Designing a minibinder against a Bacillota integrase

The target is a site-specific integrase from Bacillota, or possibly one domain of it. The site combines a stretch of helix with nearby loops, and the binder is a 70-residue helical miniprotein.

Target sequence: MEEQNTFMEVLDGHRLKAAFIILLSTGCRIGELLALTWDNVSSDEGTIRISRTLQRVNTFEENSNTKTKLIYVSPKTDKGNRTIPILQDVMSLLLQHREIQHQEQSIAQDIYEYNNLVFATELGRPIDPENFTRTFKSLLKKAGLNENINIHALRHTFATRGLENGIEIKVMQEILGHSSISVTGDIYSHVLPDKKRESIEKLNDLFKASTNDKIS

Starting binder: MIEFIKKLLELIDKAEKEGFKLMEILKRQAKKIAKEYDEEEAIKIAKILKGIFREVIGDEKFDELLDEFE

Predicted structure:
């Protein structure tokens, strides 16, 4: 998608580049991404494990108008817990991100808050999903793209591209952690016509070999 | 001194005069970066310090100081 390539270009040098690349290449939810710890990343296996989500919740009990807070929530079902393989280039980007994070720790000294988060603020604190969304919107503006693009649409885009490129619907459901087949099925029905053509075209090399026996 | 770090020090000084805490630590780190790294790497690392400073004083105050400075 040309818009994705344009967006990728403005990510160069951004401290959260790896975060957006993971969203685009795994379809995980923003809260799942922002809850990742380094314990969830396996460079040896090339995987990340989704095991919780970061949410902002209302602490309303004292009629105070000041209180929301960030909490970590485990998935309600086992389908929310999942291990996602990531591309070698994406893992390399994550490890580069960790080196930048080490620099942030060194510069911040005693101010730094150690939470073992993969994606944290410059001081090691959890990133508010709303702030992450605002960063996404700012990057869209910098790229000259429609600022109204919903960051949650990145998950749909991943699912659509994955199904179009041959990921089986059941595998996609496992990657996305869907509890309902109907959501992934709706996406699949939109890509099925192109999928039929692509599947037939995989046979093209067999028939090319036949026609290539002509004079060369 | 590298112009980027000089500007950052001026913003930190303004925040210190307004009573924000931790500014002495941030000024020490900015001077250390300017001394210990060549220009290209010093700017790269100073951008990290800028982000730390922004988080310490808050986005609104940082944007306010930056607008007034420019």
């Amino acid at each position: 998608m040309e818009e994705q390539n344009t967006f990728m270009e403005v990510l160069d040098g951004h401290r959260l580049k790896a975060a957006f690349i993971i969203l685009l290449s795994t379809g995980c939810r923003i809260g799942e991404l922002l809850a990742l710890t380094w314990d969830n990343v396996s460079s040896d296996e090339g995987t990340i494990r989704i095991s919780r989500t970061l949410q902002r919740v209302n602490t309303f009990e004292e009629n105070s108008n000041t209180k929301t807070k960030l909490i970590y929530v485990s998935p309600k079902t086992d389908k929310g817990n999942r291990t996602i393989p990531i591309l070698q280039d994406v893992m390399s980007l994550l490890l580069q991100h960790r080196e930048i994070q080490h620099q942030e720790q060194s510069i911040a000294q005693d101010i730094y808050e150690y939470n073992n988060l993969v994606f944290a603020t410059e001081l090691g604190r959890p990133i508010d999903p709303e702030n992450f969304t605002r960063t996404f919107k700012s990057l869209l503006k910098k790229a000259g793209l429609n600022e109204n693009i919903n960051i949650h649409a990145l998950r749909h885009t991943f699912a659509t591209r994955g199904l179009e490129n041959g990921i089986e619907i059941k595998v996609m459901q496992e990657i996305l952690g869907h509890s309902s087949i109907s959501v992934t099925g709706d996406i699949y029905s939109h890509v099925l016509p192109d999928k039929k053509r692509e599947s037939i075209e995989k046979l093209n090399d067999l028939f090319k070999a036949s026609t290539n026996d002509k004079i060369s | 001194m590298i112009e980027f770090i000089k500007k950052l020090l001026e913003l930190i000084d303004k925040a210190e005069k307004e009573g924000f805490k931790l500014m002495e630590i941030l000024k020490r780190q900015a001077k250390k970066i300017a001394k210990e790294y060549d220009e290209e790497e010093a700017i790269k690392i100073a951008k990290i310090l800028k982000g730390i400073f922004r988080e310490v004083i808050g986005d609104e105050k940082f944007d306010e100081l930056l607008d007034e400075f420019e």

The target's helix supplies I100, Q103, E104, I107 and A108, while its loops supply Q109, I111, T121, E122, L123 and R125. Each design makes one replacement in the best binder so far, called the working design. All structures and outcomes here are computed predictions, untested by experiment.

1. Q: Suppose E55D were present. Would the modelled binder become a poorer one? A: Yes, a far poorer one. E55, on binder helix 3, hydrogen-bonds to the target's T121 and the backbone of E122 and L123, and forms a salt bridge with R125. Aspartate keeps the charge but may lack the reach, and no reliable binding position emerges.

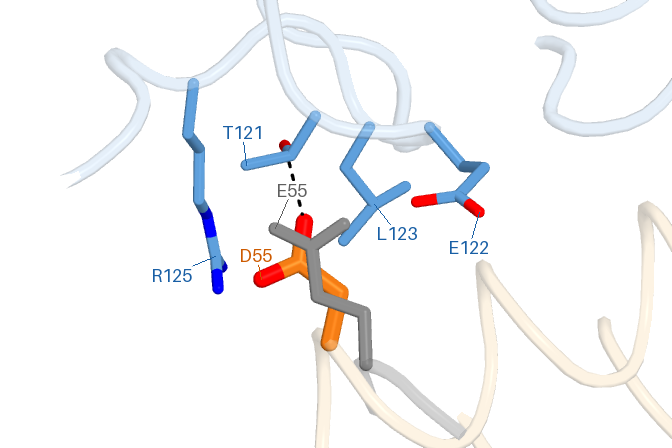
E55D beside target T121, E122, L123 and R125, with the old side chain gray, the new one orange and target residues blue. In every panel, a dashed line is a polar contact in that particular model; the text follows the consensus of the predictions, so the two can differ.

2. Q: True or false: I48N would cost the binder some predicted binding. A: True, a great deal. I48, also on helix 3, rests against the target's Q103, E104 and I107. Asparagine leaves the binder's placement uncertain, probably because a small polar group cannot replace that hydrophobic surface.

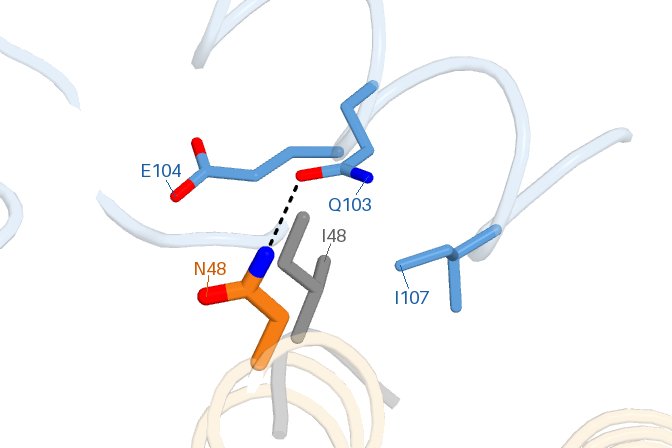
I48N beside target Q103, E104 and I107.

3. Q: Should E55L be avoided? A: Yes, predicted binding drops sharply. Leucine's side chain can form neither glutamate's hydrogen bonds to the target loop nor its salt bridge, which likely explains why no convincing complex appears.

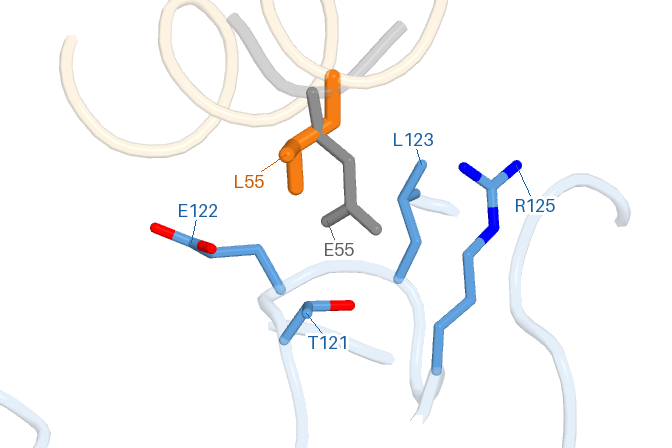
E55L beside target T121, E122, L123 and R125.

4. Q: What does K44F do to the computed strength of the complex? A: It strengthens it. Lysine at this helix 3 position has no lasting target contact, whereas phenylalanine lies against the target's I100, apparently extending the hydrophobic interface. K44F joins the working design.

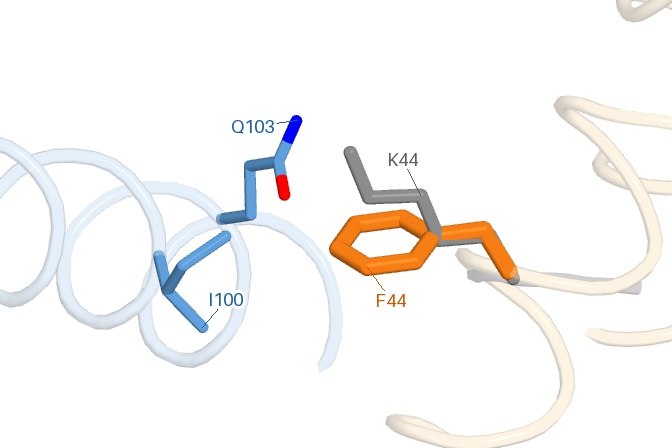
K44F beside target I100 and Q103.

5. Q: Suppose I52R were present. Would the binder be predicted to bind more poorly? A: Yes, much more poorly. I52 on helix 3 nestles among the target's I107, A108, E122 and L123, between helix and loop. Arginine is probably too long and polar for this space, and the binder cannot be placed with confidence.

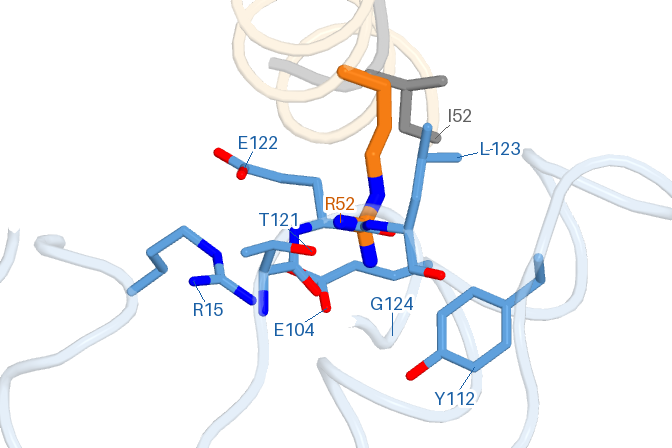
I52R laid onto the earlier design's pose, near target E104, Y112, E122 and L123.

6. Q: True or false: I45R would cost the binder some of its binding. A: False; it gains predicted binding. On helix 3, both isoleucine and arginine touch the target's I107, so the contacts do not explain the gain. Arginine's carbon stem may preserve the packing while its charged tip faces water. I45R is kept alongside K44F.

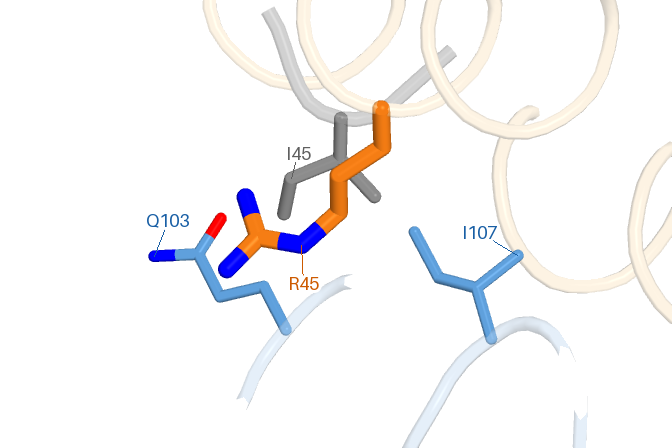
I45R beside target Q103 and I107.

7. Q: Should I52F be avoided? A: Yes, expected binding falls steeply. Isoleucine's contacts with the target's helix and loop give way to an uncertain arrangement. Phenylalanine is hydrophobic too, which suggests that size and shape matter here.

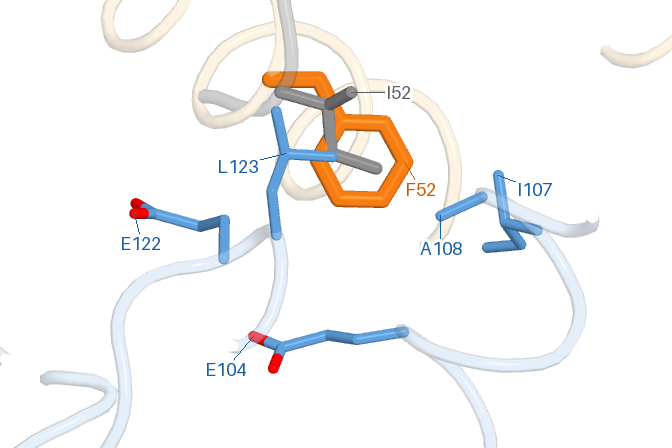
I52F beside target I107, A108, E122 and L123.

8. Q: What does Q29H do to the modelled complex? A: It weakens it greatly. Q29, on binder helix 2, hydrogen-bonds to the backbone of the target's I107 and leans on Q109. Histidine keeps both interactions, leaving the loss unexplained, though its rigid ring may make them with poorer geometry.

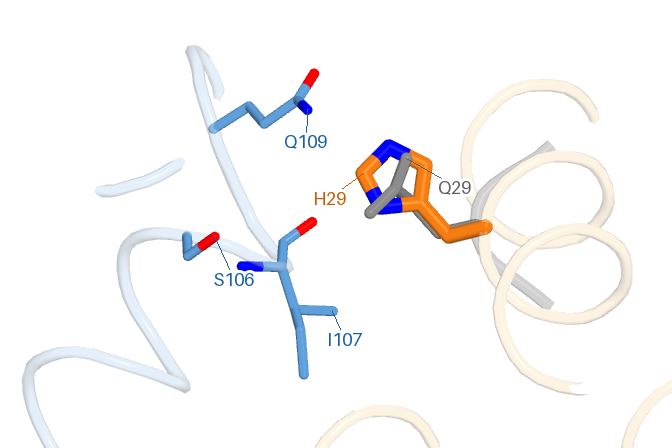
Q29H beside target S106, I107 and Q109.

9. Q: Suppose V56L were present. Would this become a poorer binder? A: No, it is predicted to be about as good as before. Valine on helix 3 only grazes the target's I111 and L123. The longer leucine meets both more fully, to no evident benefit, and the working design keeps V56.

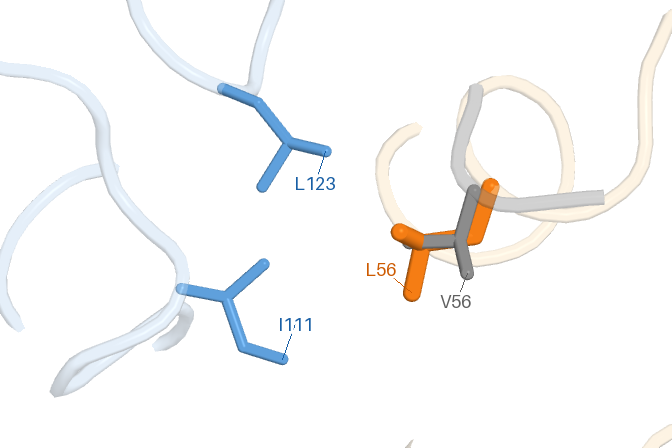
V56L beside target I111 and L123.

10. Q: True or false: I52V would cost the binder some computed binding. A: True, much is lost. Valine, one carbon smaller than isoleucine, still touches the target's A108 and L123 but no longer I107 or E122. It probably underfills the space.

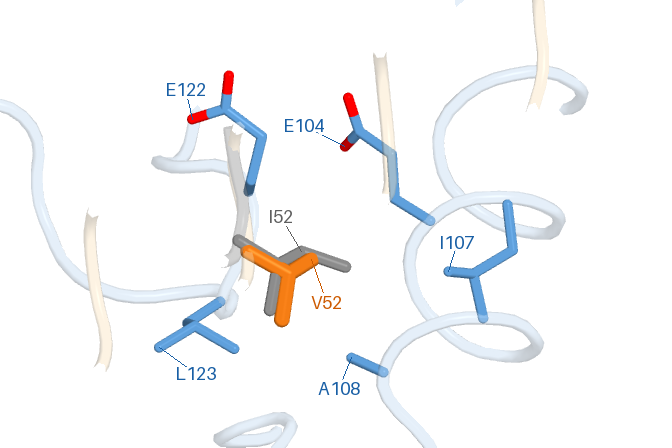
I52V beside target I107, A108, E122 and L123.

11. Q: With F44 and R45 now in the binder, should E55D be avoided? A: Yes, predicted binding drops heavily. Aspartate retains the hydrogen bonds to the target's T121 and L123 backbone, and binder V56 settles against L123. However, the salt bridge to target R125 disappears while the negative E122 stays close, plausibly leaving that repulsion uncompensated.

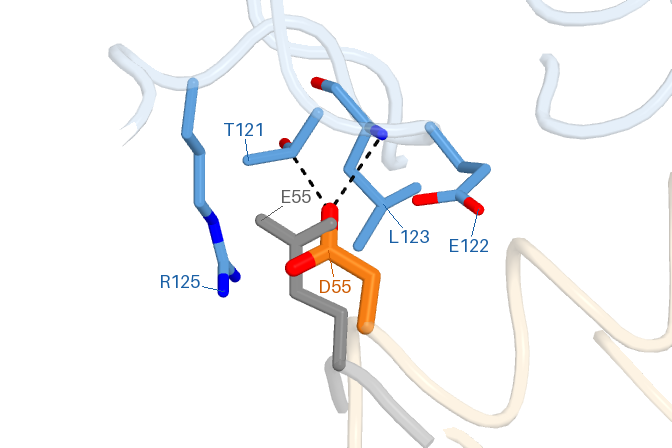
E55D beside target T121, E122, L123 and R125.

12. Q: What does F44D do to the predicted strength of the complex? A: It weakens it. Phenylalanine's contact with the target's I100 is lost, and the short, charged aspartate finds no stable partner. This supports the idea that covering I100 helps.

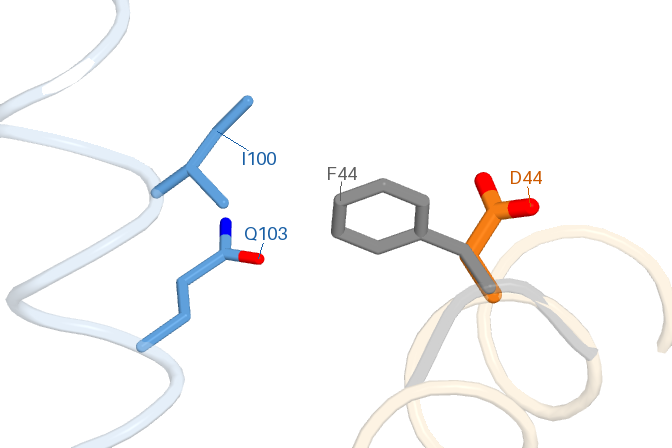
F44D beside target I100 and Q103.

13. Q: Suppose L22Y were present. Would the modelled binder become a poorer one? A: No, a better one. From a binder loop, tyrosine rests on the target's I111 as leucine does, and binder I25 gains a contact with target Q109. The broader ring may help seat this edge of the interface. L22Y enters the working design.

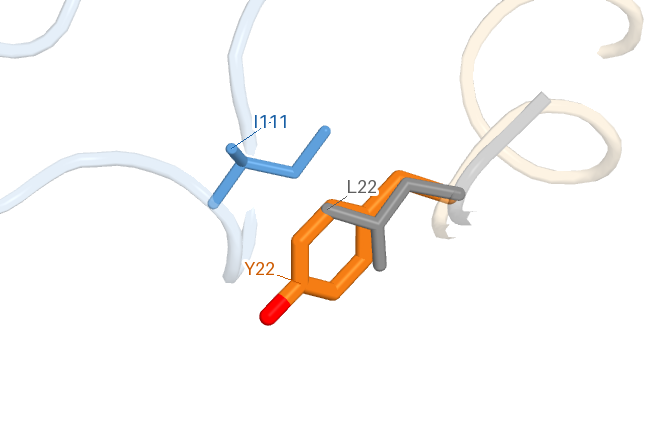
L22Y beside target I111.

14. Q: True or false: I48H would cost the binder some expected binding. A: True, and the loss is large. Isoleucine lies against the target's E104 and I107, whereas histidine yields no dependable complex. Its flat, polar ring is likely a poor substitute for a branched hydrocarbon.

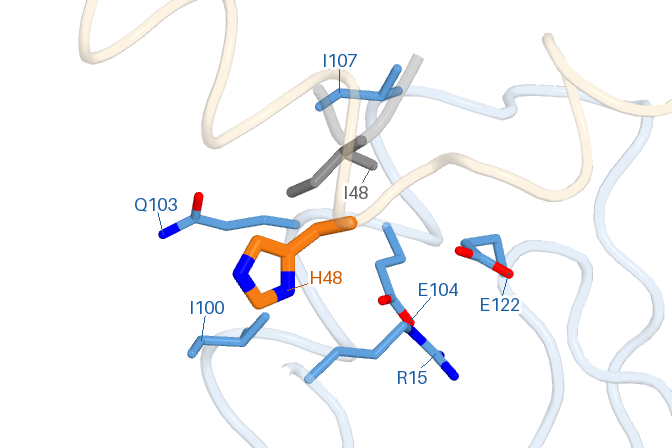
I48H laid onto the earlier design's pose, near target Q103, E104 and I107.

15. Q: With Y22 also in the binder, should E55D be avoided? A: Yes, computed binding again plunges. Glutamate holds its hydrogen bonds and its salt bridge to target R125, but aspartate leaves the binder without a clear placement. Shorter reach remains the likely cause.

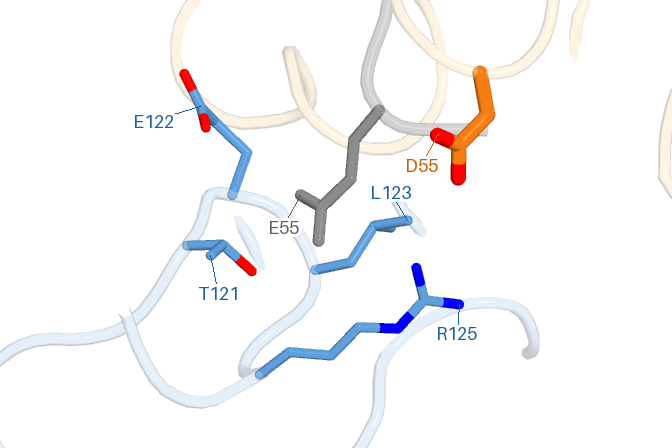
E55D laid onto the earlier design's pose, near target T121, E122, L123 and R125.

The best overall is design 13, which carries L22Y, K44F and I45R. It is predicted to bind far better than the start, with a confidently modelled interface.

Final binder: MIEFIKKLLELIDKAEKEGFKYMEILKRQAKKIAKEYDEEEAIFRAKILKGIFREVIGDEKFDELLDEFE

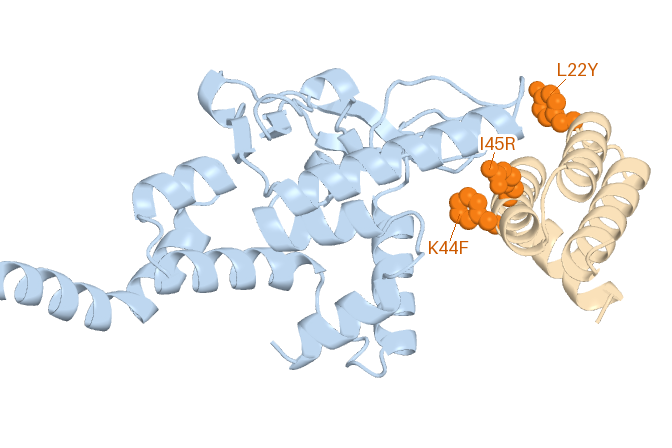
The final complex, with the target pale blue, the binder pale orange and the side chains from L22Y, K44F and I45R as orange spheres.

What does this target want from a binder? The predictions favor an interface carried by I48, I52 and E55 on binder helix 3. The two isoleucines provide hydrophobic packing around the target's I107, while glutamate has the length and charge to hydrogen-bond with the target's T121 loop and reach R125. On binder helix 2, glutamine is preferred to histidine at 29.

Around that core, the predictions favor phenylalanine at 44 against target I100, tyrosine at 22 against target I111, and arginine at 45 beside target I107. Binder position 56 accepts valine or leucine. They argue against polar replacements at 48, larger or smaller side chains at 52, charged ones at 44, and shortening or removing the acid at 55.